Scientist: The surface this nanobody covers is a helical face and the loop near the C-terminus of a helix-turn-helix transcriptional regulator from Bifidobacteriaceae.

The target is: MTTATISPKVAAQAESVSLQDIVTRNMKVAMTLRNVKQKDLANALGVDRSSISQKMTRRVAWSLEDIEKASDFFHVKPEALVAGHGFEPWTSGL

The starting nanobody is: QLQLVESGGGLVQAGGSLRLSCTASGSTWWMGWFRQGPGKEREFVAYIYIERGRTDYADSVKGRFTISRDNAKNTLYLQMNSLKSEDTAVYYCAAIDKDDPNGDFVWGKGTRVTVSS

How do they meet?

Colleague: Every structure and binding effect here is a computed estimate, untested by experiment. Numbering runs sequentially along each chain, without an antibody scheme. On the helical face, binder W29 lies against target R25 and V29, and binder F105 against target K28, V29 and T32. Binder Y47 spans target L33 and W90, while binder Y49 and R54 meet the target's loop, from H85 to E88.

Scientist: What does Y47I do, at the edge of the binder's CDR2?

Colleague: Computed binding stays about level, so the starting design remains the incumbent, our best so far. Isoleucine keeps tyrosine's contact with target W90 but loses L33. The pose shifts and binder Y49 picks up target E88 and W90, which may compensate.

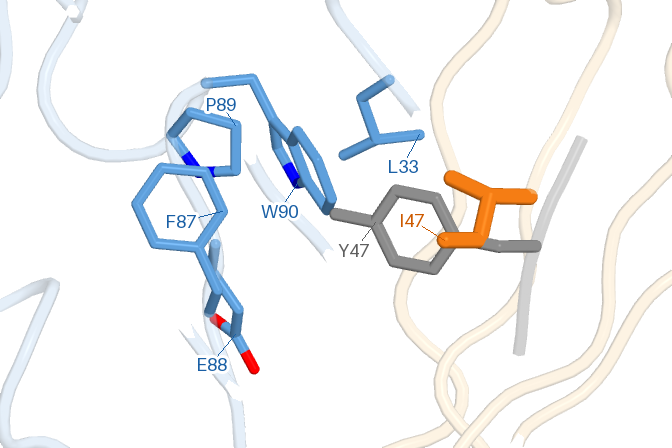
Y47I near target L33 and W90, with the old side chain gray, the new one orange and target residues blue. Dashes in these pictures mark polar contacts in a single prediction; the text follows the consensus of the predictions, so the two can differ.

Scientist: And K98D, in CDR3?

Colleague: That mutant is predicted to bind worse. Lysine only grazes target R25. An acid might seem a natural partner for that arginine, but the mutant cannot be placed reliably, so contacts cannot explain the loss.

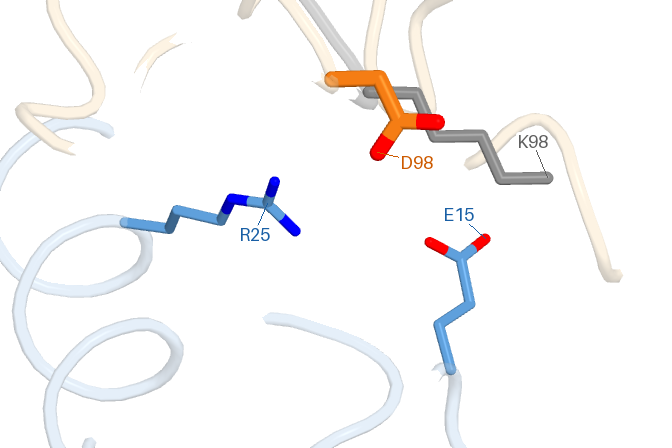
K98D laid onto the earlier pose, with target E15 and R25.

Scientist: What about W29E, in CDR1?

Colleague: Expected affinity is essentially unchanged, and tryptophan stays. Its ring covers target R25 and V29, whereas glutamate forms a salt bridge with R25 and gives up V29. Charge pairing may roughly repay the lost nonpolar contact.

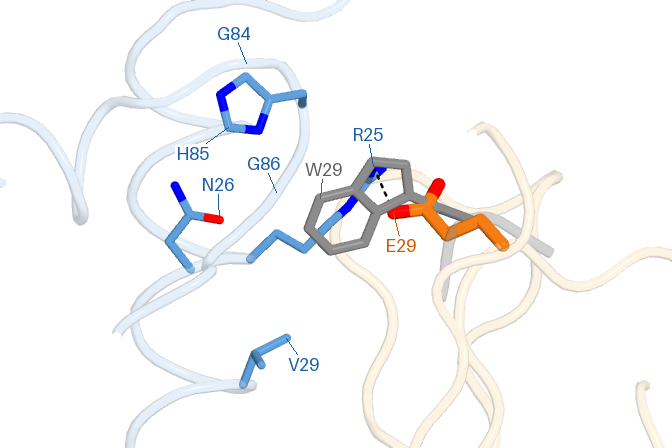
W29E beside target R25, N26 and V29.

Scientist: How does R52H fare in CDR2?

Colleague: The modelled interface improves, and this mutant becomes the incumbent. Arginine has no consistent partner, but histidine rests against target H85 and hydrogen-bonds to its backbone. A compact polar ring seems to suit this stretch of loop better than a long, flexible cation.

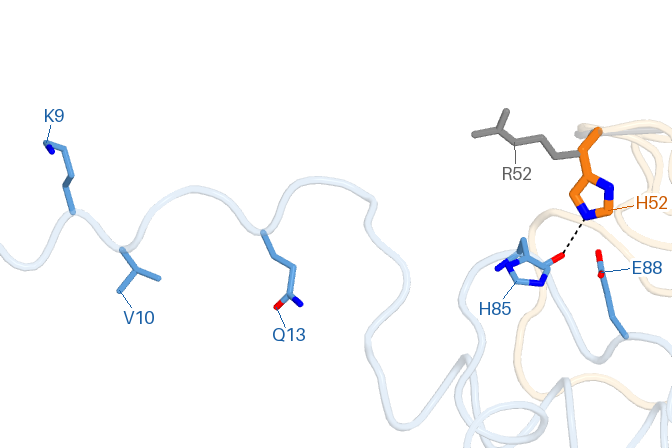
R52H with target H85 and E88.

Scientist: With H52 in place, what comes of F105L, late in CDR3?

Colleague: Computed binding goes down, so phenylalanine is kept. Leucine still reaches target K28 and T32 but loses the ring's contact with V29. That describes the change without establishing its cause.

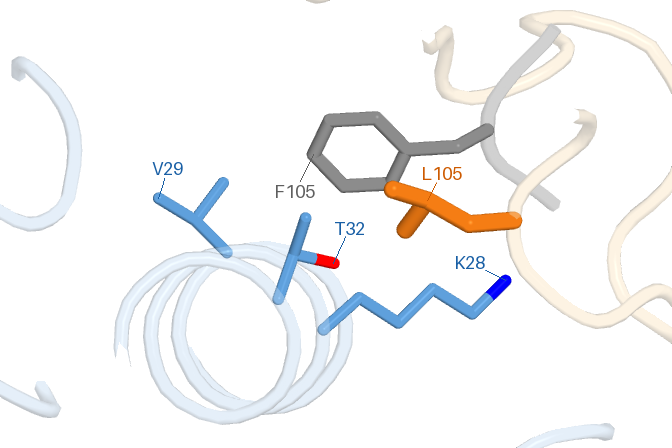
F105L facing target K28, V29 and T32.

Scientist: And D104Q next door?

Colleague: It is expected to reduce affinity and is set aside. Aspartate only brushes target K28, and glutamine holds no lasting contact. The pose moves, parting binder W29 from target G86. The negative charge may help near the target's lysine even without a firm salt bridge.

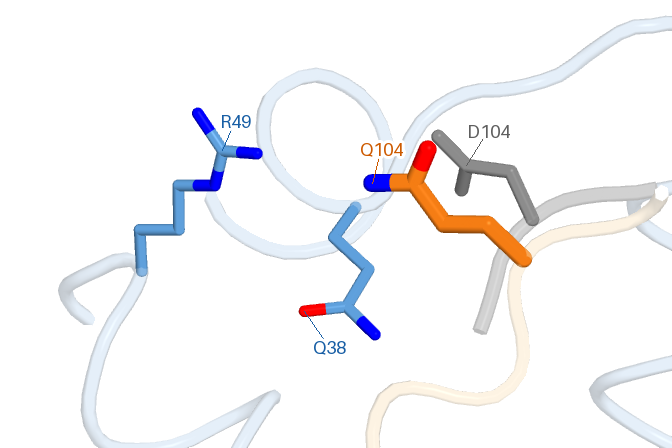
D104Q with target Q38 and R49, the old binder laid onto the new pose.

Scientist: What happens with I96Y, at the base of CDR3?

Colleague: This is expected to be a weaker binder, so isoleucine stays. Isoleucine just skims target V29, while tyrosine lies against K28 and hydrogen-bonds to its backbone and to T32. However, binder F105 loses target K28 and V29, and binder W29 loses target G86. The larger ring apparently makes its contacts at the expense of others.

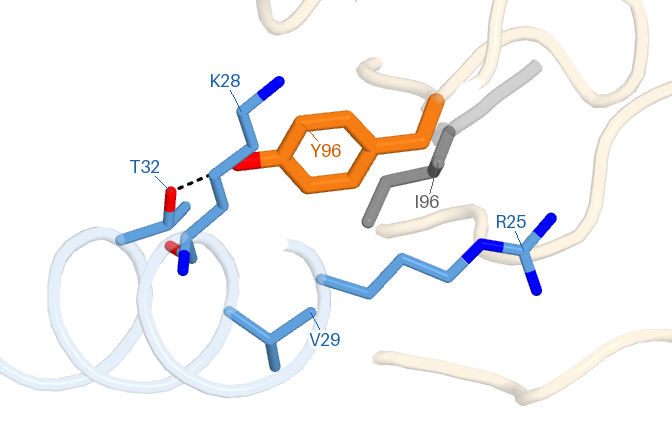
I96Y among target R25, K28, V29 and T32.

Scientist: What about Y47W?

Colleague: It is predicted to bind far worse. The incumbent's tyrosine sits against target L33, and the tryptophan mutant has no dependable pose. The double ring may be too bulky, though no contacts confirm that.

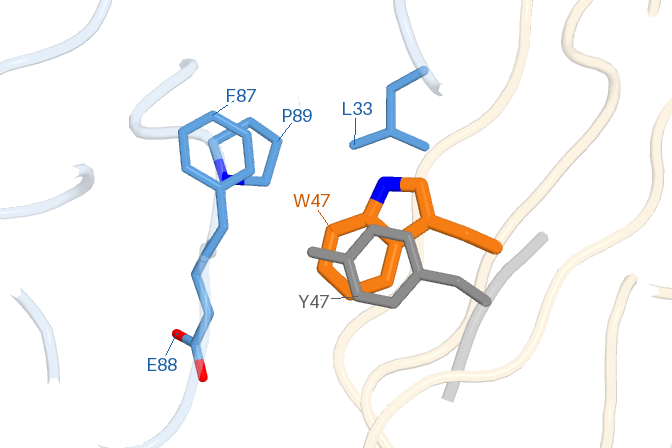
Y47W with target L33, F87 and P89.

Scientist: And R54M, in CDR2?

Colleague: The modelled interface deteriorates sharply. Methionine touches target H85 but cannot replace arginine's salt bridge to E88. Hydrogen bonds from binder E41 to target N35 and from the binder's N102 backbone to target K28 also disappear, so the cost may extend well beyond the charge pair.

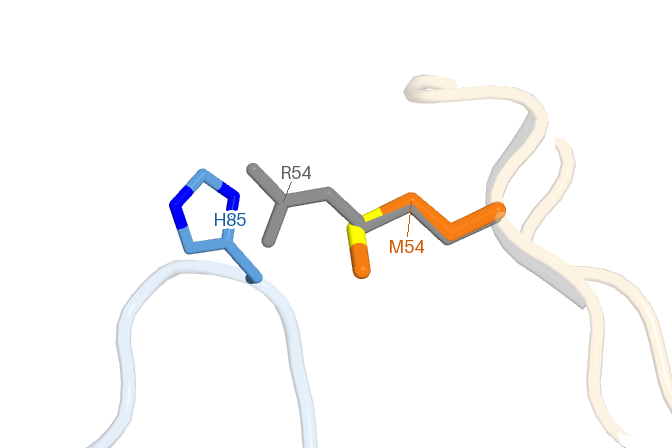
R54M with target H85, the old binder laid onto the new pose.

Scientist: How does Y47R compare with the incumbent?

Colleague: Computed binding drops steeply, and tyrosine stays. There is no trustworthy pose to inspect, but a charged group plausibly makes a poor neighbour for target L33. Since isoleucine is tolerated and tryptophan is not, the position seems to accept a largely nonpolar side chain of limited size.

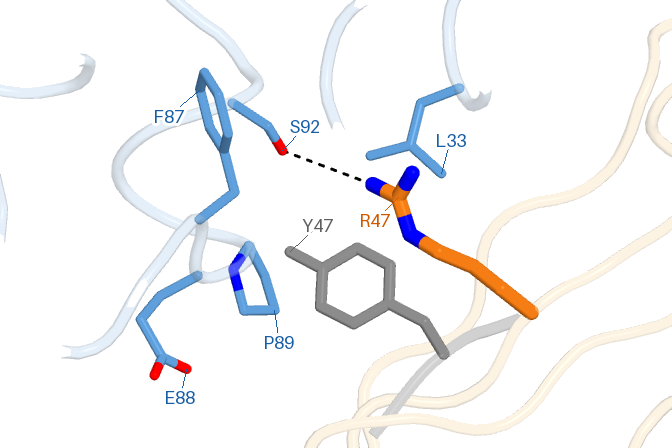
Y47R near target L33, F87, E88 and P89.

Scientist: What does F105V do?

Colleague: It is expected to enhance affinity, and it joins H52 in the incumbent. Where phenylalanine presses on target K28, V29 and T32, valine makes only glancing contact with K28 and T32. So losing V29 cannot alone explain leucine's result. Perhaps a short, beta-branched residue lets CDR3 settle more comfortably, but the contacts do not account for the gain.

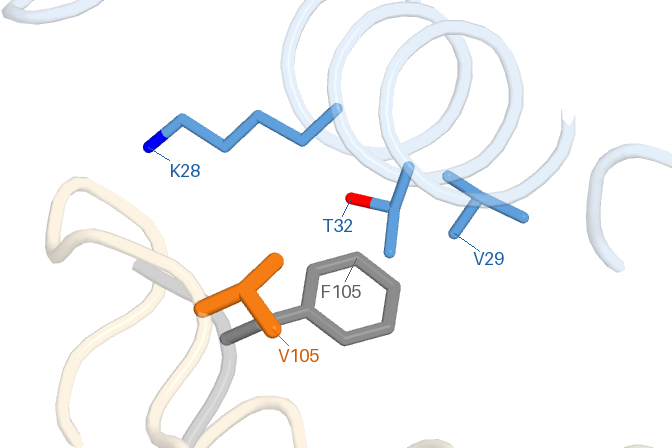
F105V facing target K28, V29 and T32.

Scientist: On that background, what about K98Y?

Colleague: Predicted binding hardly moves, and the incumbent stands. Lysine has no stable contact here, whereas the tyrosine's backbone hydrogen-bonds to target R25. Binder Y49 gains a hydrogen bond to target N26 but loses one to the F87 backbone, and binder R54 loses its salt bridge. The exchanges appear to cancel.

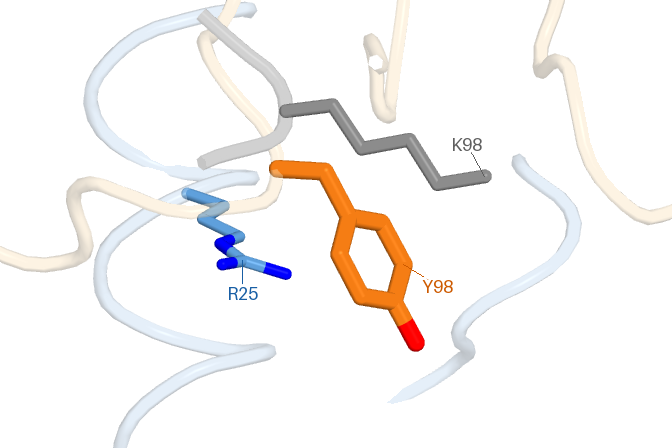
K98Y beside target R25.

Scientist: And R54S?

Colleague: The mutant is predicted to bind worse and is not kept. The salt bridge to target E88 goes, and the short serine finds no regular partner. As with methionine, this suggests that the charge pair matters in this pose.

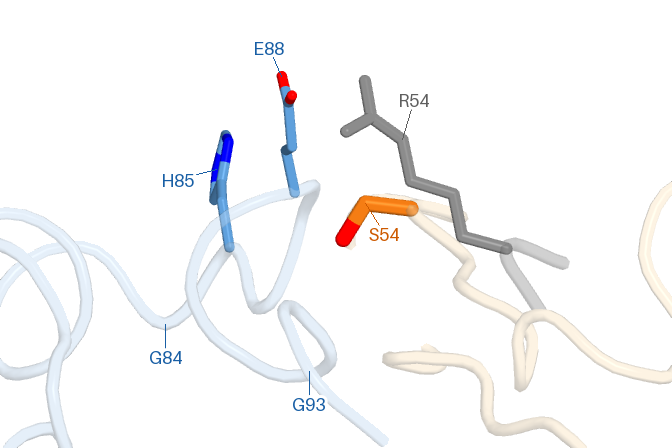
R54S with target G84, H85 and E88.

Scientist: What if R54S, D56Y and K98Y come together?

Colleague: Computed binding goes up, and all three enter the incumbent. The pose shifts. Binder S54 lacks arginine's bridge to target E88 but hydrogen-bonds to the H85 backbone. At binder position 56, aspartate's hydrogen bond and packing with target W90 give way to a tyrosine lying along H85, G86, E88 and P89 and bonding to the backbone of H85 and G86. Binder Y98 lightly touches target R25, while binder H52 loses its hydrogen bond.

A flat ring with a hydroxyl plausibly suits exposed loop backbone. Still, this mutant cannot assign credit to one mutation. It does show that a mutation unfavorable alone can belong to a favorable combination.

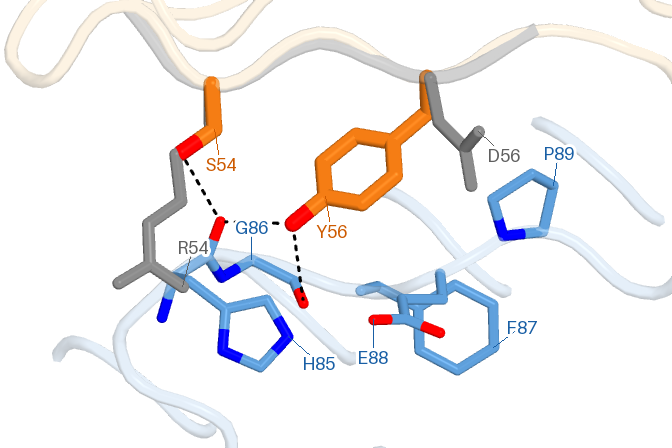
D56Y and R54S along target H85 to P89, the old binder laid onto the new pose.

Scientist: From there, what does V105L do?

Colleague: It is expected to be a much weaker binder, so valine stays. Both side chains contact target T32, but elsewhere binder Y56 loses target G86, binder I96 loses target K28, and binder N102 loses its hydrogen bond to target Q38. Leucine is now disfavored on two backgrounds, perhaps because its shape disturbs the surrounding fit.

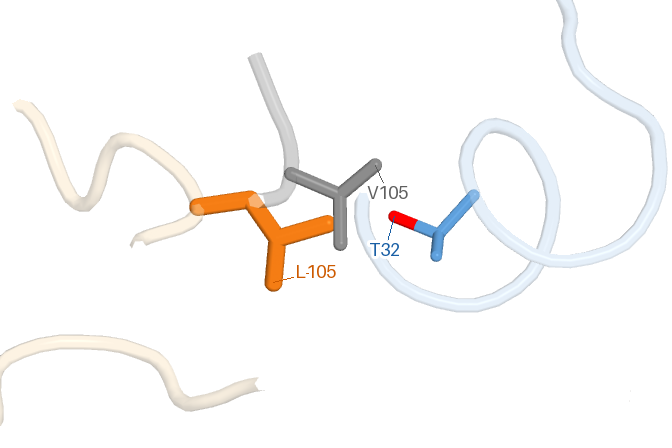
V105L against target T32.

Scientist: What about reversing one mutation, with Y56D?

Colleague: Computed binding is about the same, and the incumbent keeps tyrosine. Aspartate gives up the broad loop contact and merely brushes target W90. In a shifted pose, binder Y98 gains target V17 and a backbone hydrogen bond to R25, while binder W29 and W30 lose helix contacts. Y56 alone therefore does not explain the triple mutant's gain, and another arrangement seems to serve about as well.

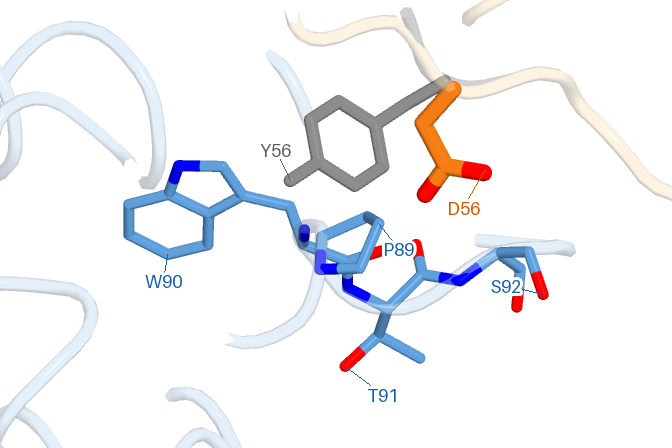
Y56D with target P89, W90 and T91, the old binder laid onto the new pose.

Scientist: How does Y49L fare, in CDR2?

Colleague: The modelled interface deteriorates badly, so tyrosine stays. It links the target's helix and loop, hydrogen-bonding to N26 and the F87 backbone while resting on V29 and G86. Leucine has no hydroxyl for those bonds and touches R25 and H85 instead. Binder W29 and Y47 lose helix contacts too, and a new salt bridge from binder K62 to target E88 evidently cannot compensate.

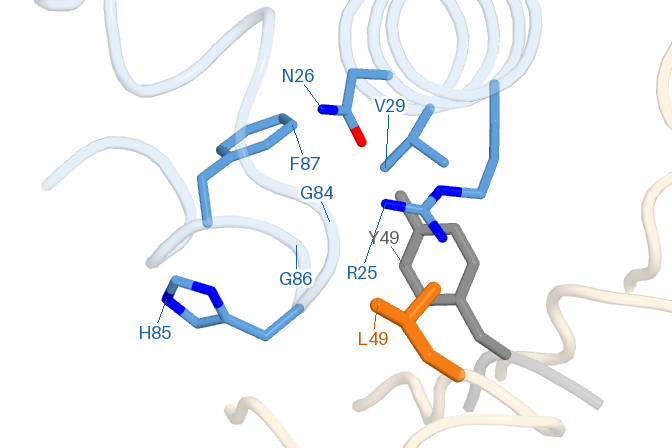
Y49L among target R25, N26, V29, H85 and F87.

Scientist: And Y98S?

Colleague: This mutant is predicted to bind better and becomes the incumbent. Tyrosine scarcely reaches target R25, and serine has no persistent contact, so the interface offers no direct explanation. A small polar residue may simply suit a loop position where the ring does little.

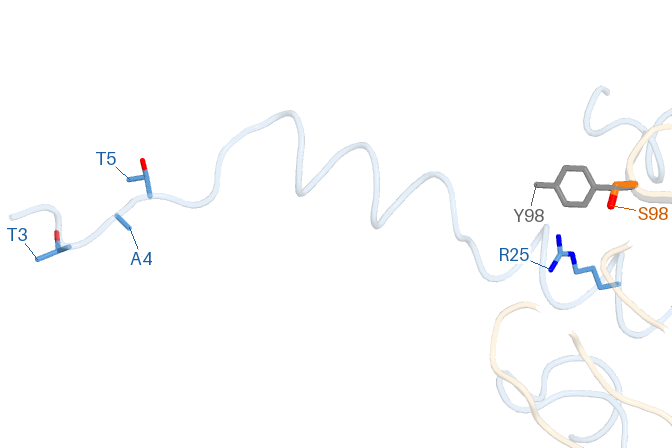
Y98S with target T3, A4, T5 and R25.

Scientist: What does E51S do, in CDR2?

Colleague: It is expected to reduce affinity greatly, and glutamate is retained. Its salt bridge to target R25 vanishes, with nothing from serine in return. The pose shifts, and despite some new contacts, binder W29, F44 and Y47 lose target K28, P89 and V29, respectively. The charge pair probably helps set the binder's orientation.

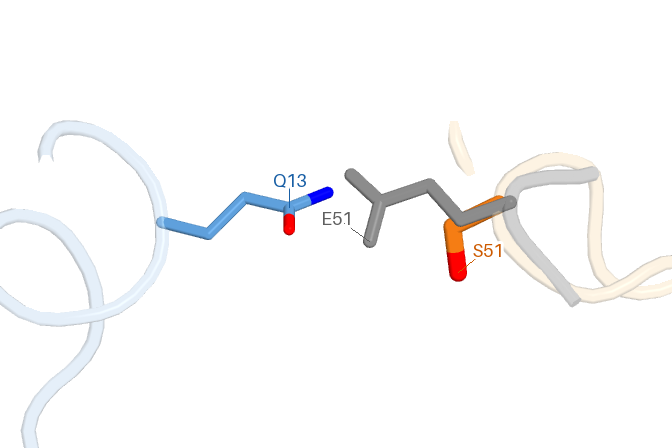
E51S with target Q13, the old binder laid onto the new pose.

Scientist: Which design ranks highest overall?

Colleague: The one carrying R52H, R54S, D56Y, K98S and F105V. It is predicted to bind far better than the start, with a confidently modelled interface.

Its sequence is: QLQLVESGGGLVQAGGSLRLSCTASGSTWWMGWFRQGPGKEREFVAYIYIEHGSTYYADSVKGRFTISRDNAKNTLYLQMNSLKSEDTAVYYCAAIDSDDPNGDVVWGKGTRVTVSS

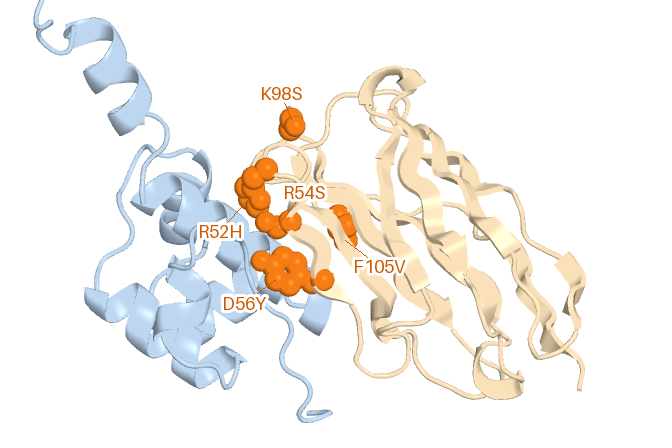
The whole final complex, with the target pale blue, the binder pale orange and side chains that differ from the start as orange spheres.

Scientist: So what does this target want from a binder?

Colleague: The predictions favor aromatic residues that join its helix to its C-terminal loop. Binder Y47 and Y49 do this, combining packing around target V29 with hydrogen bonds to the F87 backbone. Binder W29, W30, F34 and F44 cover the target helix from R25 to L33, although position 29 tolerates glutamate in the starting design. An acid at binder position 51 is favored opposite target R25.

Along the target loop, the preferred set is binder H52, S54 and Y56, best judged together because the pose depends on the combination and aspartate does about as well at 56. In CDR3, the models favor isoleucine at 96, aspartate at 104, a small serine at 98 and a compact valine at 105.

They disfavor tryptophan or arginine at binder position 47, leucine at 49 or 105, tyrosine at 96, aspartate at 98, loss of the acid at 51 or 104, and replacing R54 on its own. Extra contacts at one residue are a poor guide unless the rest of the modelled interface holds.